# Side-chain replacements in a minibinder against a DUF559 domain-containing protein

The surface covered by the binder was a largely helical patch on a DUF559 domain-containing protein from Bacillota. It combined hydrophobic and aromatic side chains with a glutamine and several positively charged arginines and lysines.

Target sequence: MDKKYMMPEDRSLLEKAKELRSHMTQEERKLWYLFLRKHRFRFYRQKIIGHYICDFYCPQTRLVIELDGSQHYTEKELAYDMKRTAFLESCHIHVIRFYNGQVNLHFREVCIEIERTIKERIKE

Starting binder, 63 residues: SLDDYPPYEQKAILEAADDVAVAYVDRAMREGSFRKIYIGLDALDSLDEMLFAVDEAIAEMEQ

Predicted starting complex, target first:
Amino acid sequence: MDKKYMMPEDRSLLEKAKELRSHMTQEERKLWYLFLRKHRFRFYRQKIIGHYICDFYCPQTRLVIELDGSQHYTEKELAYDMKRTAFLESCHIHVIRFYNGQVNLHFREVCIEIERTIKERIKE
Amino acid sequence: SLDDYPPYEQKAILEAADDVAVAYVDRAMREGSFRKIYIGLDALDSLDEMLFAVDEAIAEMEQ
């Protein structure tokens, strides 16, 4: 139902999301397989929300988790991230971000922060 | 072959293999073995695809 009736422009975004899911980064694969996939709350990979493809999304807690390979932003990249965050917040979705280095070198701490965020959102 | 089992049994077999692969990657990460992490993640990618297909088959049976 959902995918059968998507508009043409949504279909292009859907195809991009499928491509990203098939070619996840090492860090995305680590976080997904070792923590998010079997979490007590359901997460989805490469979830389309509006016109954005989000790395991971939990509908029950309305939480987006993003992994970023860059610790340096151009002005254009920063503006895009700000617009993306503003849109998601307008939908009452919270966004947390981790650098790939955090996933690789501080994996346990990343999982603890995700769990802490989930607990805060459940109490809200 | 795995295809010889009903979908629910296929799912149970794949889930057990998946648990083993997760434990393997987890240990490889603690050991700092990049090669083992890579191998384990590739196995998990394959298991995830098989589990997705089995879940679709189960969903079709339950309609």

The target presented Q26, R29, K30, Y33, L34 and F107 from helices, and R37, K38 and R45 from loops. The binder faced them with two helices. All structures and outcomes described here were computed, and none was verified in the laboratory.

## Design 1: L41D/D45W

L41D/D45W greatly reduced predicted binding relative to the start. In the binder's second helix, L41 had rested against target R29 and K30, with a backbone hydrogen bond to R29, while D45 had formed a salt bridge with R29 and a hydrogen bond with target Y33. The variant could not be placed reliably. Lost packing or lost charge pairing could have been responsible.

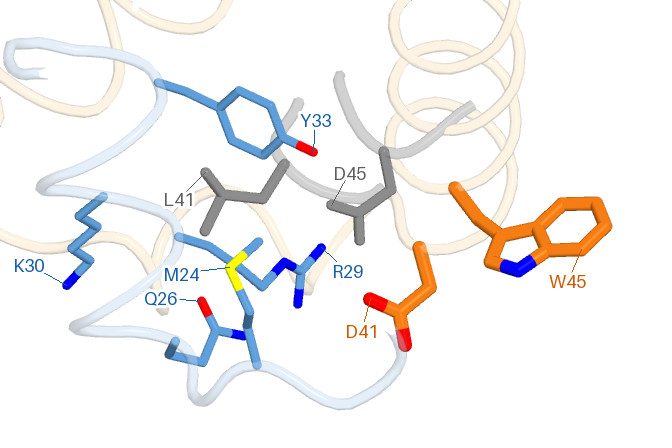
L41D/D45W overlaid on the earlier pose near target R29, K30 and Y33, with old side chains gray, new ones orange and target residues blue. The close-ups each come from a single predicted structure, whose polar contacts are dashed; only those that persist from model to model count as bonds in the text.

## Design 2: D26R

With D26R, predicted affinity was far lower than for the start. Binder D26, in the first helix, had made no consistent contact with the target, and the variant had no dependable pose. The contacts did not explain the loss.

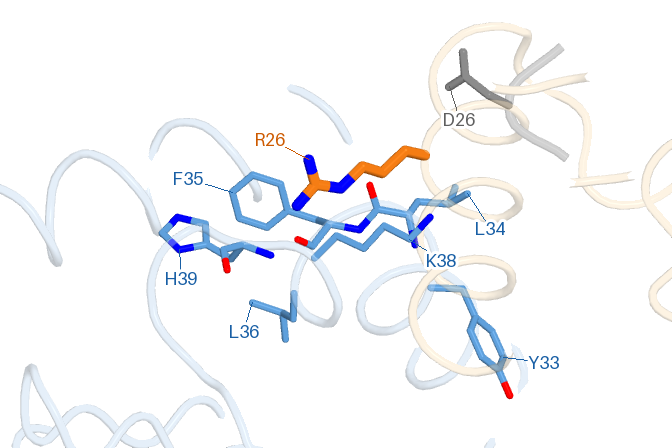
D26R superimposed on the earlier pose, near target Y33, L34 and K38.

## Design 3: V22L/F52Y

Predicted affinity decreased with V22L/F52Y. Binder V22, in the first helix, had only grazed target Y33, L34 and R37, while F52, in the second, had no lasting contact. The new binding geometry was uncertain, and neither replacement could be singled out.

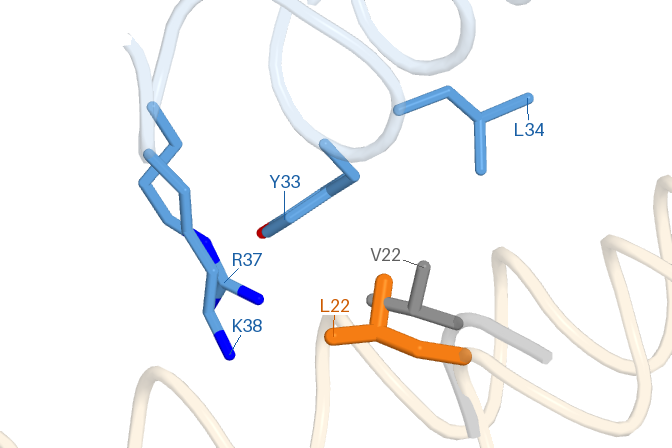
V22L beside target Y33, L34, R37 and K38.

## Design 4: L41Q

L41Q reduced predicted binding. The leucine had lain against target R29 and K30, whereas glutamine gave no convincing pose. Arginine and lysine carry their charges on long hydrocarbon stems, which probably suited a nonpolar neighbour better than an amide.

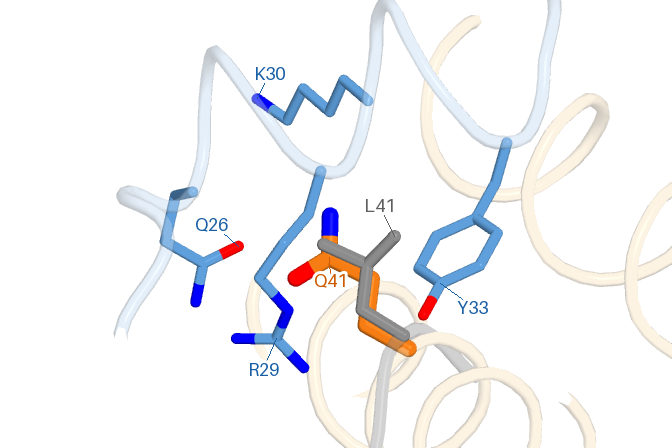
L41Q laid onto the earlier pose, with target Q26, R29, K30 and Y33.

## Design 5: I37H/L41N

I37H/L41N gave much lower predicted affinity than the start. Binder I37 had only brushed target K30, while L41 had packed against it and R29. No reliable complex emerged. Another amide in place of leucine was a plausible cause, although the histidine may have contributed.

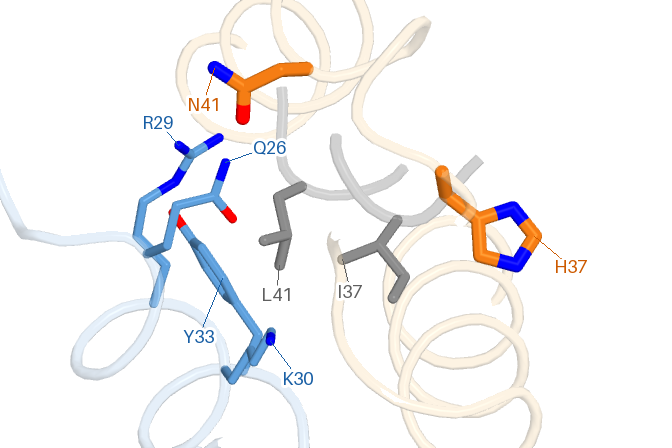
I37H/L41N overlaid on the earlier pose, near target Q26, R29 and K30.

## Design 6: Y38N

Y38N greatly improved predicted binding. The tyrosine, in the binder's second helix, had leaned on target Q26, and asparagine formed a hydrogen bond with that residue instead. A compact amide, able to donate and accept hydrogen bonds, apparently matched the glutamine better than a bulky ring. This became the best design so far, and Y38N was carried forward.

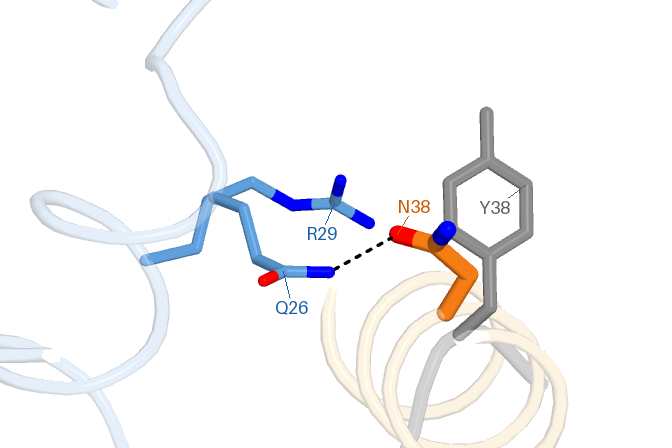
Y38N with target Q26 and R29.

## Design 7: V22R/F34Y

Adding V22R/F34Y to the Y38N design sharply decreased predicted affinity. Binder V22 had skirted target Y33, L34 and R37, and binder F34 had rested on target Q26. The variant's placement was unresolved. An arginine near target R37 might have been repelled, but its effect was not separated from the tyrosine's.

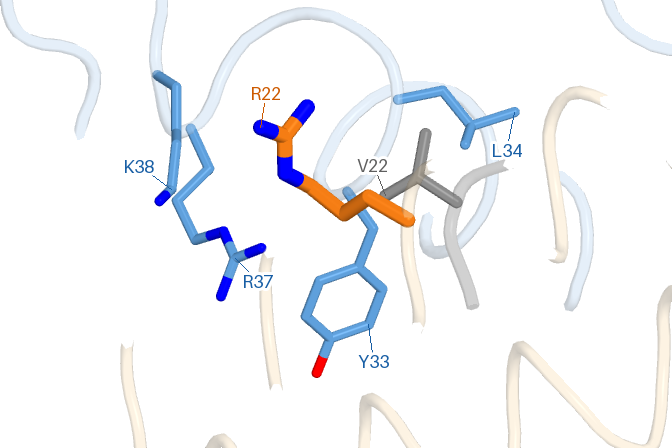
V22R near target Y33, L34, R37 and K38.

## Design 8: M29V

Predicted binding was greatly reduced by M29V. From the first helix, methionine had reached target K30, L34 and F107. Valine retained only K30, and binder N38 lost its hydrogen bond to target Q26. The short, branched side chain probably could not span this hydrophobic patch.

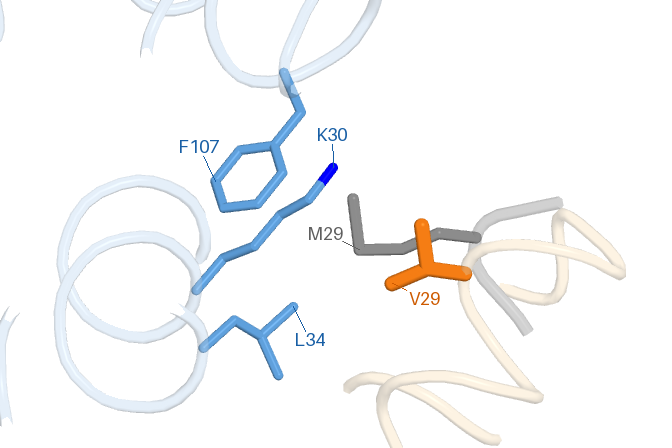
M29V facing target K30, L34 and F107.

## Design 9: D42N

D42N left predicted binding essentially unchanged and was not kept. In the second helix, the salt bridge to target R29 became a hydrogen bond, while the bond between binder N38 and target Q26 disappeared. The charge seemed dispensable, and that N38 bond may not have been the whole benefit of Y38N.

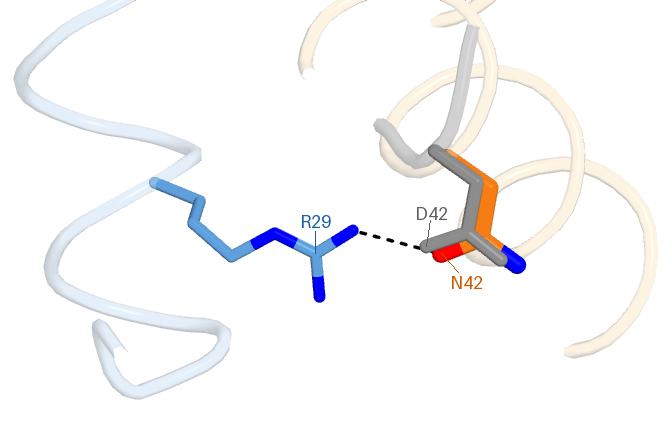
D42N beside target R29.

## Design 10: L41Q

On the Y38N background, L41Q made predicted affinity much lower. Leucine had contacted target Q26, R29 and K30, and glutamine again yielded no trustworthy pose. The gain at binder position 38 evidently did not remove the need for nonpolar packing here.

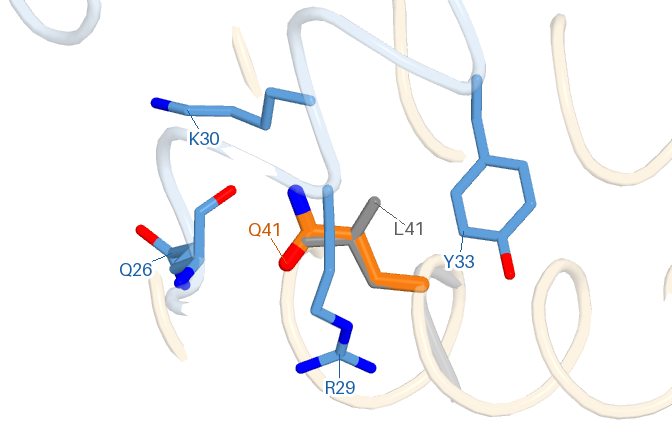
L41Q superimposed on the earlier pose, beside target Q26, R29 and K30.

## Design 11: M29L

M29L caused a large decrease in predicted affinity. Methionine's packing against target K30, L34 and F107 gave way to an ill-defined complex. Together with the valine result, this suggested that hydrophobicity alone was insufficient and that a flexible, unbranched chain mattered.

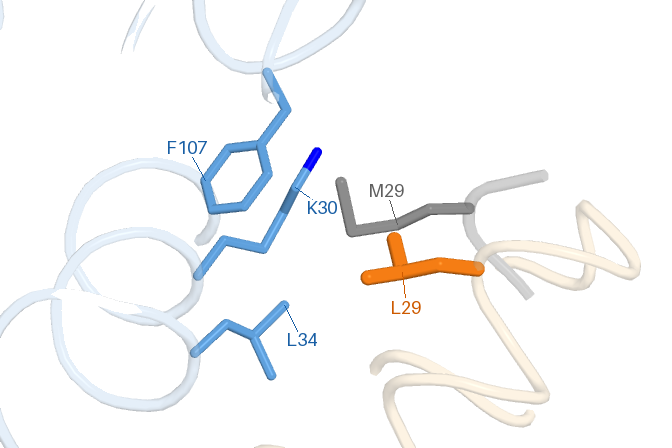
M29L with target K30, L34 and F107.

## Design 12: D42S

With D42S, predicted binding was about the same, and aspartate was retained. Serine scarcely reached target R29, so the salt bridge was again lost at little cost, perhaps because binder D45 could pair with the same arginine.

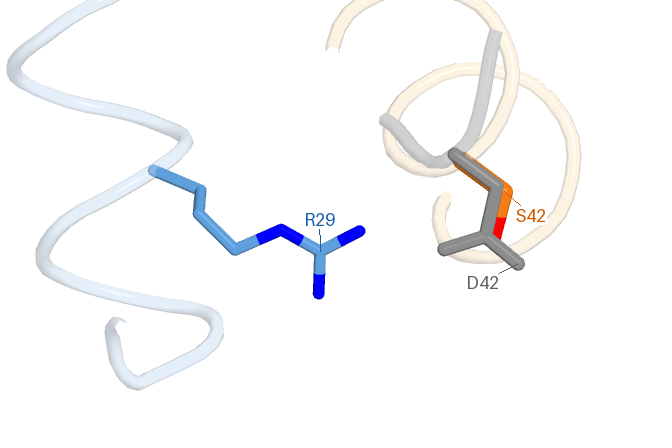
D42S near target R29.

## Design 13: D26K

Predicted affinity increased with D26K. Where aspartate had lacked a stable partner, lysine lay against target L34, presumably through its hydrocarbon stem. Length and positive charge were not a full explanation, since arginine here had fared badly in the starting binder. D26K was carried forward with Y38N as the best design so far.

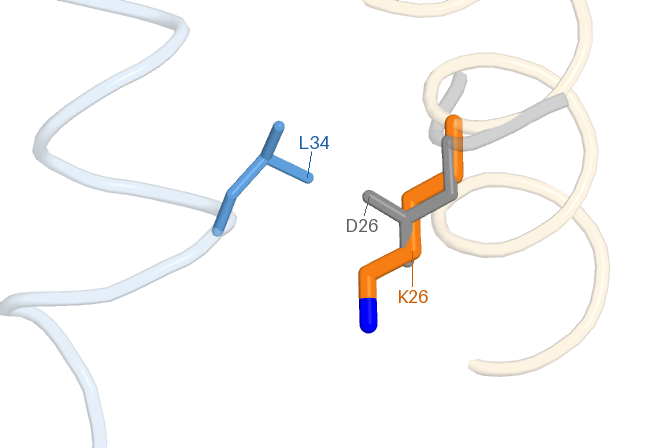
D26K beside target L34.

## Design 14: D18S

D18S left predicted affinity about level with that of D26K/Y38N and was not adopted. In the first helix, a hydrogen bond replaced the salt bridge to target R37, and binder V22 gained contact with target L34. These interactions may have offset the missing charge.

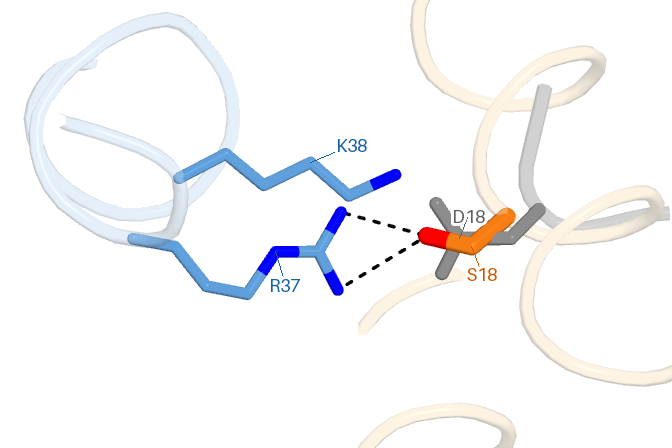
D18S with target R37 and K38.

## Design 15: D48N

Predicted binding was effectively unchanged by D48N, which was also set aside. The aspartate, in the second helix, had packed against target Y33 and paired with target R45, whereas asparagine made only glancing contact with either. Those interactions therefore appeared to contribute little.

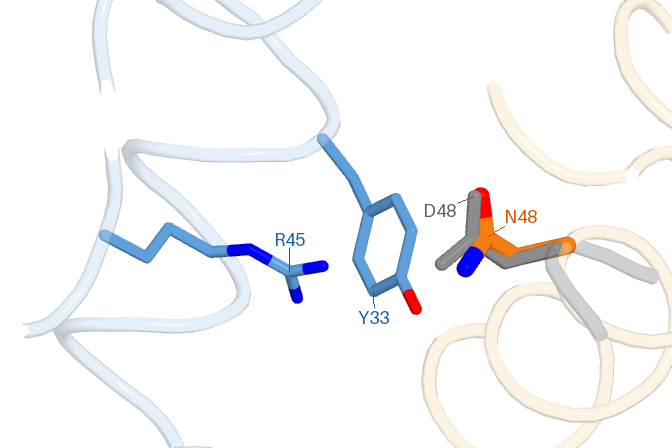
D48N near target Y33 and R45.

## Design 16: K26R/F34E

K26R/F34E improved predicted binding. Arginine preserved the packing against target L34 and added a hydrogen bond to its backbone. Glutamate formed a hydrogen bond with target Q26, which phenylalanine had only grazed in this background, while binder I37 lost its packing there.

Either new bond could have helped. Arginine's contrasting result in design 2 suggested that its value depended on the residues at binder positions 34 and 38. Both replacements joined Y38N in the best design so far.

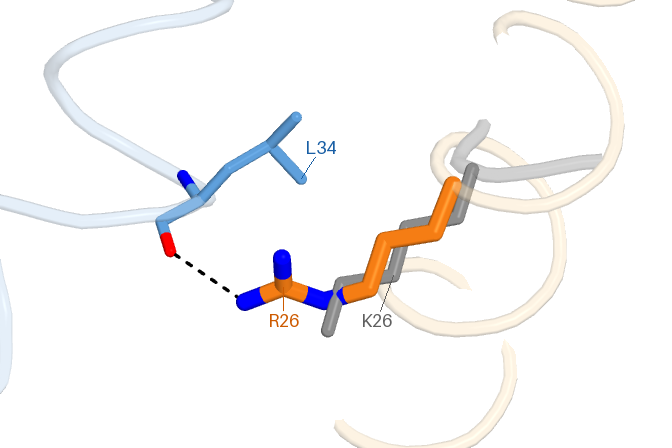
K26R beside target L34.

## Design 17: M29E/N38K

Predicted affinity was lower with M29E/N38K than for design 16. Glutamate packed against target K30 and formed a salt bridge with it, but lacked methionine's contacts with target L34 and F107. The new lysine lost asparagine's hydrogen bond and only skimmed target Q26 and R29. The added charge pair apparently did not make up for these combined losses.

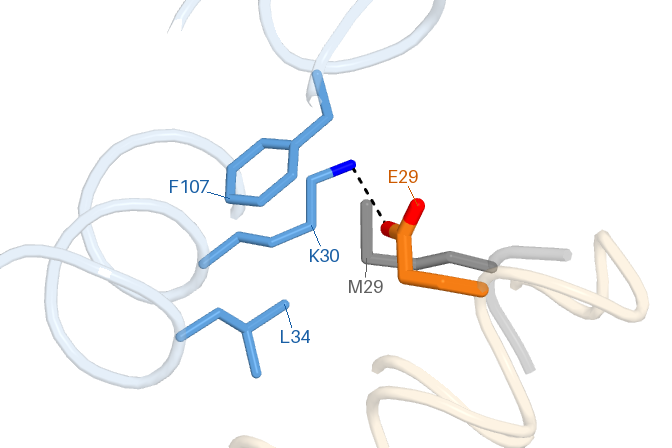
M29E facing target K30, L34 and F107.

## Design 18: I37Y/L41Q

I37Y/L41Q strongly reduced predicted binding. Binder I37 had made marginal contact with target Q26 and K30, and L41 had sat against target R29 and K30. The variant had no clear pose. Earlier results implicated the glutamine, leaving the tyrosine's effect unknown.

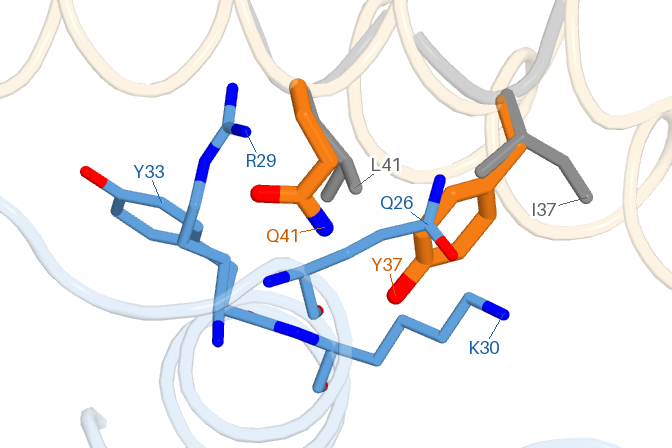
I37Y/L41Q laid onto the earlier pose, with target Q26, R29, K30 and Y33.

## Design 19: L41Y

With L41Y, predicted affinity decreased steeply. Tyrosine contacted target Q26, R29 and K30 but lacked leucine's backbone hydrogen bond to R29. Although binder D48 gained a salt bridge with target R37, binder V25 and M29 lost their packing against target L34 and F107, respectively. The larger ring may have shifted the binder and loosened its first helix from the surface.

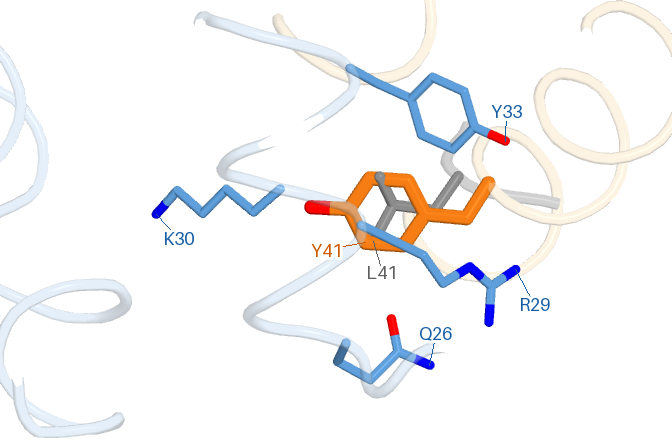
L41Y with target Q26, R29, K30 and Y33.

## The best design and the target's preferences

Design 16 was the best overall. It differed from the start by D26R/F34E/Y38N and had a confidently modelled interface and far higher predicted affinity.

Final sequence: SLDDYPPYEQKAILEAADDVAVAYVRRAMREGSERKINIGLDALDSLDEMLFAVDEAIAEMEQ

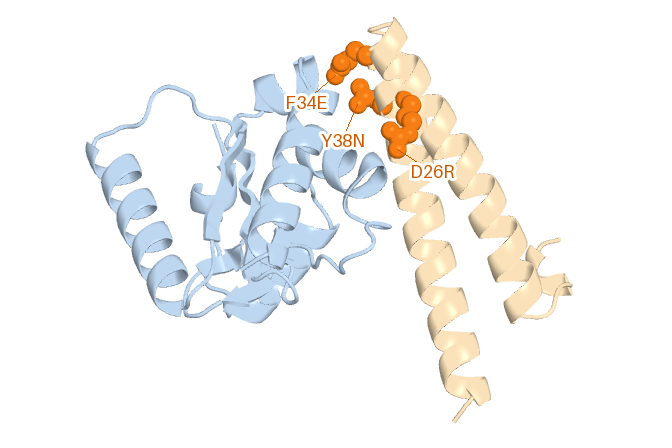
The whole final complex, with the target pale blue, the binder pale orange and the side chains of D26R/F34E/Y38N as orange spheres.

The predictions favored an interface built around closely fitted nonpolar side chains: binder L41 against target R29 and K30, and binder M29 across target K30, L34 and F107. Binder V25 added packing against target L34, as did L44 against target Y33, though neither was varied. Binder D45 linked target R29 and Y33 but was never replaced alone.

Around this core, the predictions favored polar partners for target Q26, most clearly a small amide at binder position 38. With that asparagine present, they also favored a long basic side chain at binder position 26 reaching target L34, either lysine or arginine accompanied by E34. Binder D18, D19, D42 and D48 complemented the target's positive charges, yet D18, D42 and D48 each tolerated a neutral polar replacement.

The predictions argued against acidic, amide or aromatic side chains at binder position 41 and branched ones at position 29. Larger residues at binder position 22, and glutamate at 29, also appeared only in designs with lower predicted affinity, although always alongside a second replacement.